The target is TagF, a protein associated with the type VI secretion system of Burkholderiaceae. Its sequence, possibly a single domain: MNGALLGAELALPAWYGKLPGAGDFVGRRMQGALARTWEEWLSHGMAAGRATLDAHAPLWSFAIPAGSGEGWVQLGCVAPSRDRVGRRYPLVVAQPFAPQRYVRENGQGARADRCIRLMGAIARDAIRGALGPEDFDLALAQGLRDDAAPAGSDARSDALRAEGGWPNLWEYFDPHGMTSFWWTDAGDGAPRTDVHTGGLDAALFQRLFGEPQGGLA

The starting design, a 93-residue helical minibinder: SNLEALKKILLKLRAKLREGRRKLFAFLAEHAGEDFSVEEKSRVSGFTKKELRKIIKTLEALFKKYHNNPDAKEVVELIKELLRIAFDIVANL

Co-folded model of the target and the binder:
Amino acid sequence: MNGALLGAELALPAWYGKLPGAGDFVGRRMQGALARTWEEWLSHGMAAGRATLDAHAPLWSFAIPAGSGEGWVQLGCVAPSRDRVGRRYPLVVAQPFAPQRYVRENGQGARADRCIRLMGAIARDAIRGALGPEDFDLALAQGLRDDAAPAGSDARSDALRAEGGWPNLWEYFDPHGMTSFWWTDAGDGAPRTDVHTGGLDAALFQRLFGEPQGGLA
Amino acid sequence: SNLEALKKILLKLRAKLREGRRKLFAFLAEHAGEDFSVEEKSRVSGFTKKELRKIIKTLEALFKKYHNNPDAKEVVELIKELLRIAFDIVANL
């Protein structure tokens, strides 16, 4: 599978992990180095300690630049999730872009903001509603269309997420750099943000999903 | 050594960045829902956007220089922390 062709041809995000409507690991369009990086990071993070993926753990939105994203700008989210029998494991949704395509289509930020918010809302709804993988993938396809009607189901949550995020993110996000940005929104409790330089690693996973160990700040 | 001297400089920068972030975030929390100019927020934090962009650029260059050096692990972690703080400030100006 050619990663450049896959990334250039993806109209829909890649996703992988667990959904409460499925009995085992599921995913779509998550292949190659992208898949290896996400699967290894999530699995090693879950295995290294007790991640707090209960019903109150937050969904994390992200913007990852190509220098720390396997050559791809990646926009998306990582949600606490579980399978049908309750085994906990996150769900990642990531739309990859070649950096020059990202600049042409998303460089002003408004489209990137909309896509990230929609992916998060759709993932949250799919987990709450226990959608199976086919229904979740259909919800992504329908919800991410440019002509999709404003979804009234989450308009208030969208306003809250706008207030909790990174207000000037796109002025300083460097699609060719090595620094990624992570955030939750007010709908998930007190808003949190994180900035990470370099590739996905254990320290990042622990900050996003680990139990507090004291000594914050 | 050169790494020891760099660490001392970075620790001084950390103290200034942490204080600026603390002041800015306290100000924004006290005045939630109000809009302020970049200039007003810069005055509160003690940093301009231009200064923070230079700091970030320098820190990223240092990260690229040292991130694969096994003797520089402590300095690299400090650089990553400084980048987190600098971005916390600039994104909220």

The site on TagF combines aromatic side chains (W166, Y172, F181), strand residues (T179, V195, T197), a loop that includes D174 to M178, and charged residues such as E171 and R207. The binder meets it with helices 3 and 4. Below, residues numbered up to 93 are the binder's, and all higher numbers are the target's. Every structure and outcome here is computed rather than measured, so real binding may differ.

Round 1. Which better describes the E60M, F63Y, F87K variant: a stronger predicted binder than the starting design, or a weaker one?

Result: A far weaker one. In the starting design, binder E60 hydrogen-bonds to target T179, F63 rests against M178, T197 and G198, and F87 lies among Y172, T179, F181 and V195. The variant cannot be placed reliably on the target. Putting a charged lysine into that largely nonpolar patch is a plausible cause, but the substitutions are not tested separately. The starting design remains the running best.

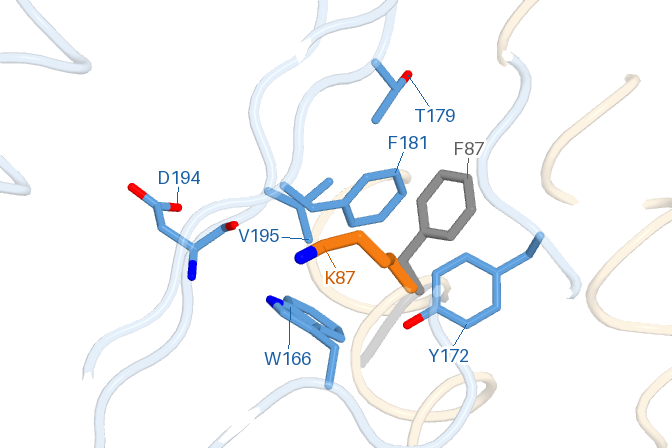
F87K overlaid on the earlier pose, with the old side chain in gray, the new one in orange, and target residues including Y172, F181 and V195 in blue. Each close-up shows one of several predicted models, with close polar atoms joined by dashes; some don't hold up in repeat predictions, and the text doesn't count them.

Round 2. Statement: R53K is predicted to impair recognition of the target. True?

Result: Not true; recognition is predicted to improve. On helix 3, lysine keeps the salt bridge that arginine makes with target E171 and also leans against Y172, whose ring may suit its hydrocarbon stem. Elsewhere, binder F25 gains contact with L216, and R84 with R207. R53K is carried forward.

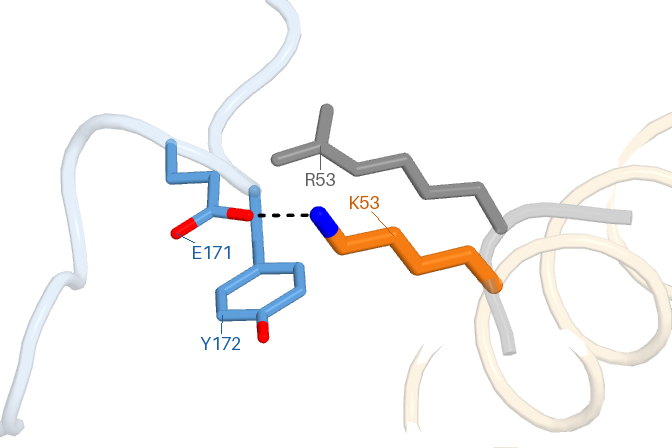
R53K beside target E171 and Y172.

Round 3. Is the predicted effect of F63Q on affinity positive, negative, or null?

Result: Strongly negative. The phenylalanine on helix 3 spans target M178, T197 and G198, whereas glutamine reaches only T197. A flexible polar amide is probably a poor replacement for a broad nonpolar ring lying over methionine and glycine. F63 stays.

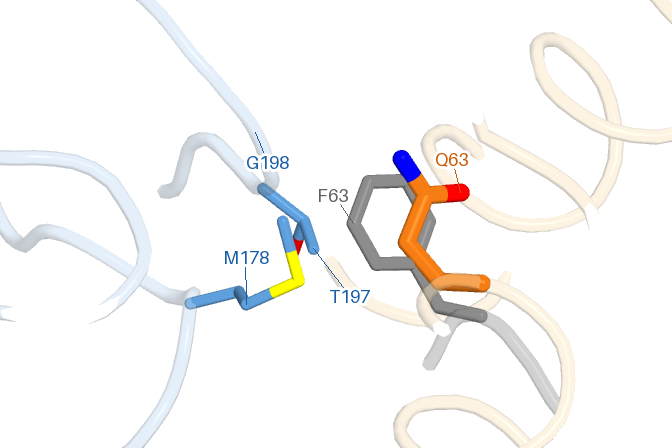
F63Q with target M178, T197 and G198.

Round 4. Is the F63E variant expected to be a stronger binder than the running best, or a weaker one?

Result: A much weaker one. Glutamate also holds on to T197 alone. The binder shifts on the target, and its F25 and H67 lose touch with L216 and M178 respectively. A carboxylate is costly to remove from water, which may compound the loss of the ring. The substitution is dropped.

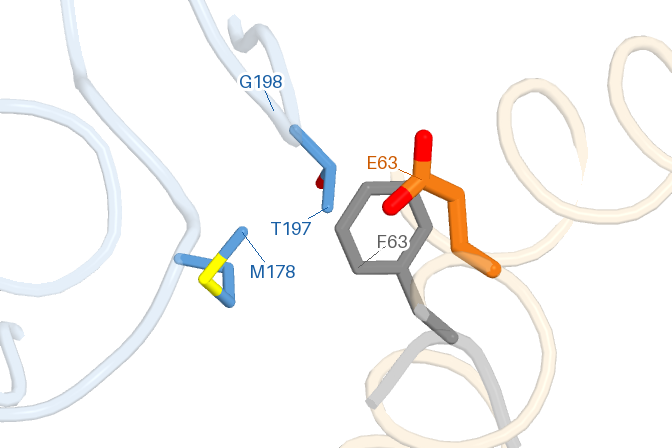
F63E with target M178, T197 and G198.

Round 5. Statement: D88E would impair modelled recognition of the target. True?

Result: Not true; predicted recognition stays about steady. D88 on helix 4 has no lasting contact with the target, while the longer glutamate reaches W166. Salt bridges appear from binder K49 to E171 and from R84 to D194, but F25, K53 and H67 lose packing, and E60 comes close to the similarly charged D174. Gains and losses may cancel, and D88 is retained.

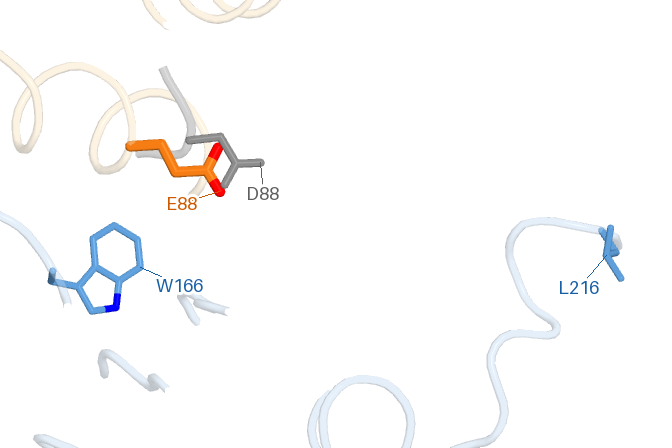
D88E with target W166 and L216.

Round 6. Is the combined effect of F63L, R84N and F87D on computed affinity positive, negative, or null?

Result: Negative, by a wide margin. The variant gives up the F63 ring on target M178, T197 and G198, the R84 side chain along V195 and R207, and the F87 ring on Y172, F181 and V195. No dependable binding arrangement emerges, so its new contacts are unknown. Losing so much nonpolar surface is a likely explanation, though no single substitution can be blamed. None is kept.

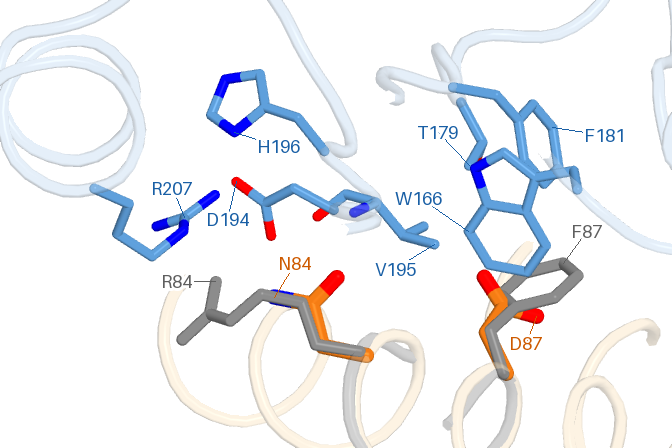
F87D and R84N overlaid on the earlier pose, near target F181, D194, V195 and R207.

Round 7. Which better describes the L93Q variant in the prediction: a stronger binder than the running best, or a weaker one?

Result: A stronger binder. Position 93 ends the binder chain in a loop, where neither leucine nor glutamine steadily touches the target. Elsewhere, binder K49 gains a salt bridge with E171 and I56 meets Y172, but the contacts do not explain how the substitution would bring this about. L93Q joins R53K in the running best.

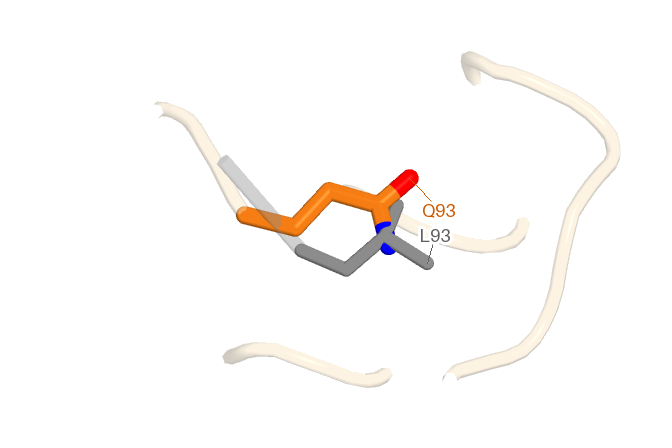
L93Q, with no target residue near enough to be drawn.

Round 8. Statement: K53M, E60D and V90I together are expected to impair recognition. True?

Result: Not true; recognition is expected to improve. M53 gives up the salt bridge with target E171 but stays against Y172, as does I90 on helix 4 in place of valine. Both are nonpolar side chains suited to an aromatic neighbour. On helix 3, the shorter D60 trades a hydrogen bond to T179 for one to the M178 backbone and fits against G177 and M178, despite the negative charge of D174 nearby.

Binder K64 now hydrogen-bonds to the H176 backbone and lies along G177 and M178, while packing by I56 and H67 and the salt bridge from K80 to D201 disappear. A closer fit to the target loop may outweigh these losses, although the credit belongs to the set. All three substitutions are carried forward.

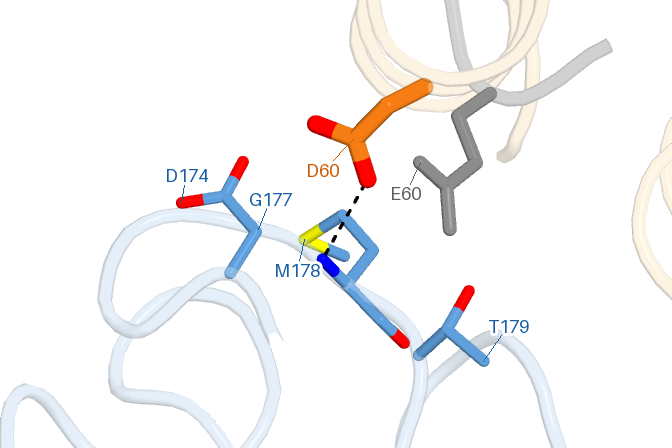
E60D beside target D174, G177, M178 and T179.

Round 9. Is the predicted effect of M53Y, F63H and K80A on affinity positive, negative, or null?

Result: Strongly negative. Y53 touches target Y172 as methionine does. H63, however, keeps T197 while losing M178 and G198, and A80 on helix 4 only grazes T197, which the lysine lies against. Earlier rounds make the smaller, more polar ring at 63 a suspect, but this round does not isolate it. The running best is unchanged.

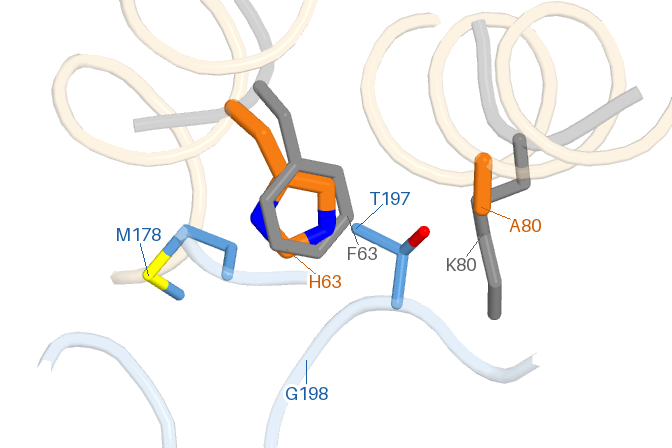
F63H and K80A with target M178, T197 and G198.

Round 10. Is the Q93L variant modelled as a stronger binder than the running best, or a weaker one?

Result: Neither; it is predicted to bind about equally well. Neither terminal residue has a steady target contact, and the only loss is that of binder K80 against T197. The advantage of glutamine in round 7 does not reappear in this background, so it makes a poor general rule. Q93 stays.

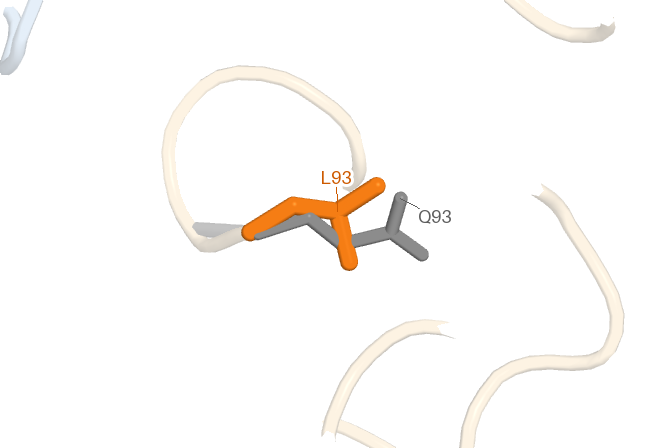
Q93L, with no target residue within drawing range.

Round 11. Statement: K49V is predicted to impair recognition of the target. True?

Result: Not true; predicted recognition holds roughly level. Valine on helix 3 loses the lysine's salt bridge with target E171 and makes no steady contact in its place. Ion pairs exposed to water often contribute little, which may be the case here. The running best keeps K49.

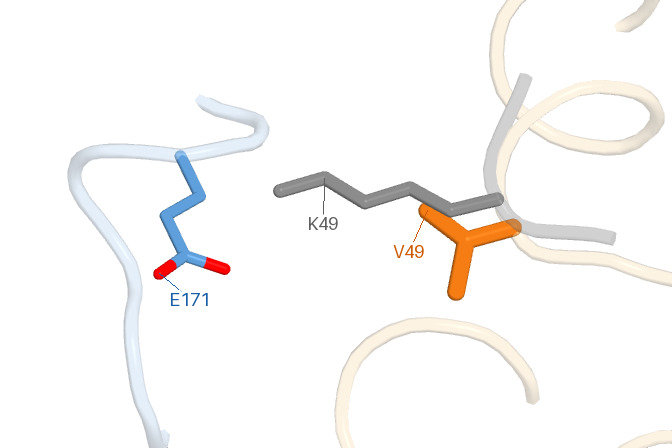
K49V with target E171.

Round 12. Is the effect of A26E, A29E and K64E on expected affinity positive, negative, or null?

Result: Negative. Positions 26 and 29 on helix 1 have no stable target contact before or after. E64 loses the lysine's hydrogen bond to the H176 backbone and its packing along G177 and M178. Binder D60 also loses G177 and its bond to the M178 backbone, and K80 leaves T197. The contacts point to a loosened hold on the loop, though the added charge on helix 1 could matter too. The set is discarded.

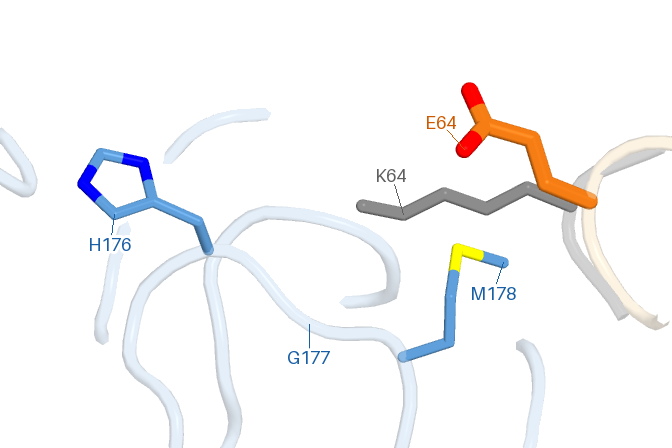
K64E beside target H176, G177 and M178.

Round 13. Which better describes the F63V variant: a stronger predicted binder than the running best, or a weaker one?

Result: A far weaker one. Valine still touches target M178 and T197 but falls short of G198, and a new hydrogen bond from binder K80 to the T197 backbone does not compensate. Since valine is nonpolar too, this position appears to need the ring's size and flat shape as well as its hydrophobicity. F63 is retained.

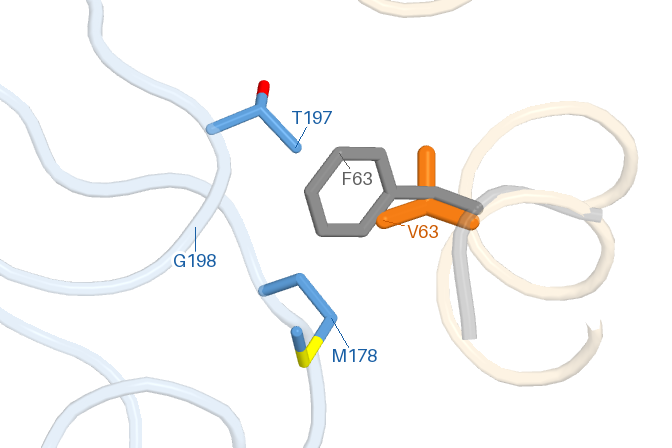
F63V with target M178, T197 and G198.

Round 14. Statement: D60Y would impair computed recognition of the target. True?

Result: True, and the predicted loss is large. Tyrosine only brushes target D174, G177, M178 and T179, without aspartate's hydrogen bond to the M178 backbone. Binder K64 lets go of H176 and G177, and F63 of G198, although H67 gains M178 and F87 gains W166. The bulky ring probably keeps helix 3 from settling against the loop. D60 stays.

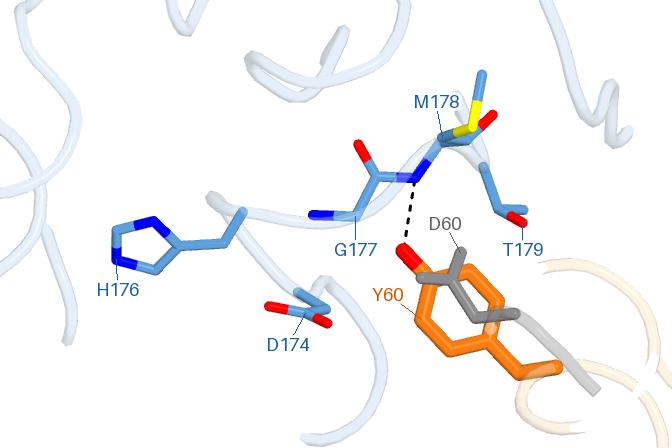
D60Y with target D174, H176, G177, M178 and T179.

Round 15. Is the predicted effect of D60E, K64E and N69D on affinity positive, negative, or null?

Result: Negative. E60 keeps the bond to the target's M178 backbone and adds hydrogen bonding to T179, but loses G177 and remains near D174. E64 touches only M178, D69 in a binder loop has no steady contact, like the asparagine it replaces, and K80 leaves T197. Glutamate cannot donate a hydrogen bond to a backbone carbonyl as lysine can, which may explain the loss of H176 here and in round 12. K64E is never tested alone, however. None of these substitutions is kept.

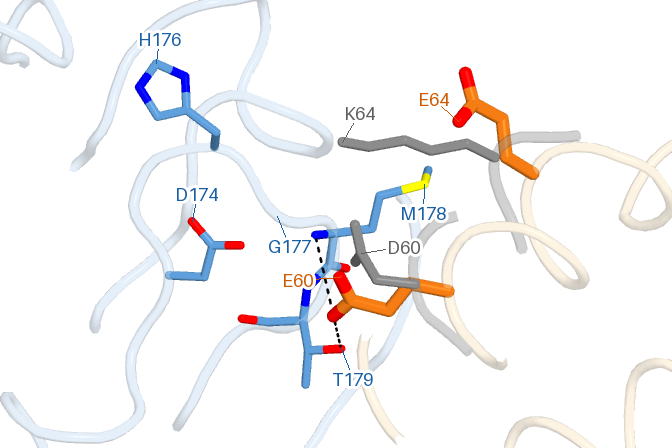
D60E and K64E with target D174, H176, G177, M178 and T179.

The best design overall comes from round 8. It differs from the start by R53M, E60D, V90I and L93Q, has a confidently modelled interface, and is predicted to bind far better.

Its sequence: SNLEALKKILLKLRAKLREGRRKLFAFLAEHAGEDFSVEEKSRVSGFTKKELMKIIKTLDALFKKYHNNPDAKEVVELIKELLRIAFDIIANQ

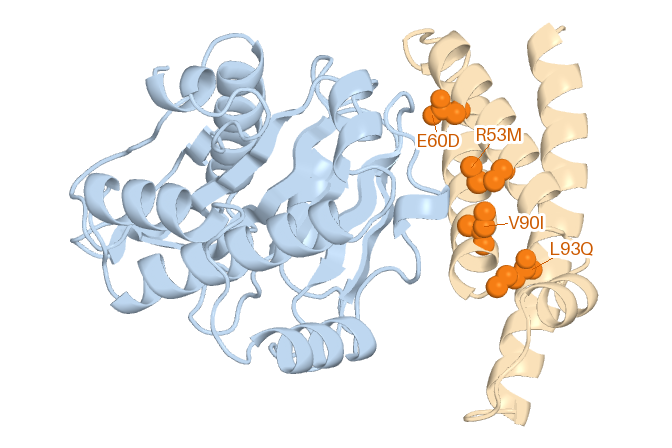
The whole final complex, with the target in pale blue, the binder in pale orange, and side chains that differ from the start as orange spheres.

Against TagF, the predictions favor a nonpolar core on binder helices 3 and 4. The clearest preference is for phenylalanine at 63, covering target M178, T197 and G198: glutamine, glutamate and valine each fare far worse on their own. F87, against Y172, T179 and F181, looks like a second anchor, although its charged replacements come only with other substitutions. Around these rings, M53, I90 and A91 cover Y172, A91 also meets W166, K80 and L83 rest on T197, and R84 bonds to the V195 backbone.

Along the target loop from H176 to M178, the predictions favor side chains that hydrogen-bond to the backbone: a compact aspartate at 60 and a lysine at 64. They disfavor a bulky tyrosine at 60 and, less certainly, glutamate at 64. Salt bridges to target E171 appear dispensable, so preserving the aromatic packing and the close fit to the loop comes first.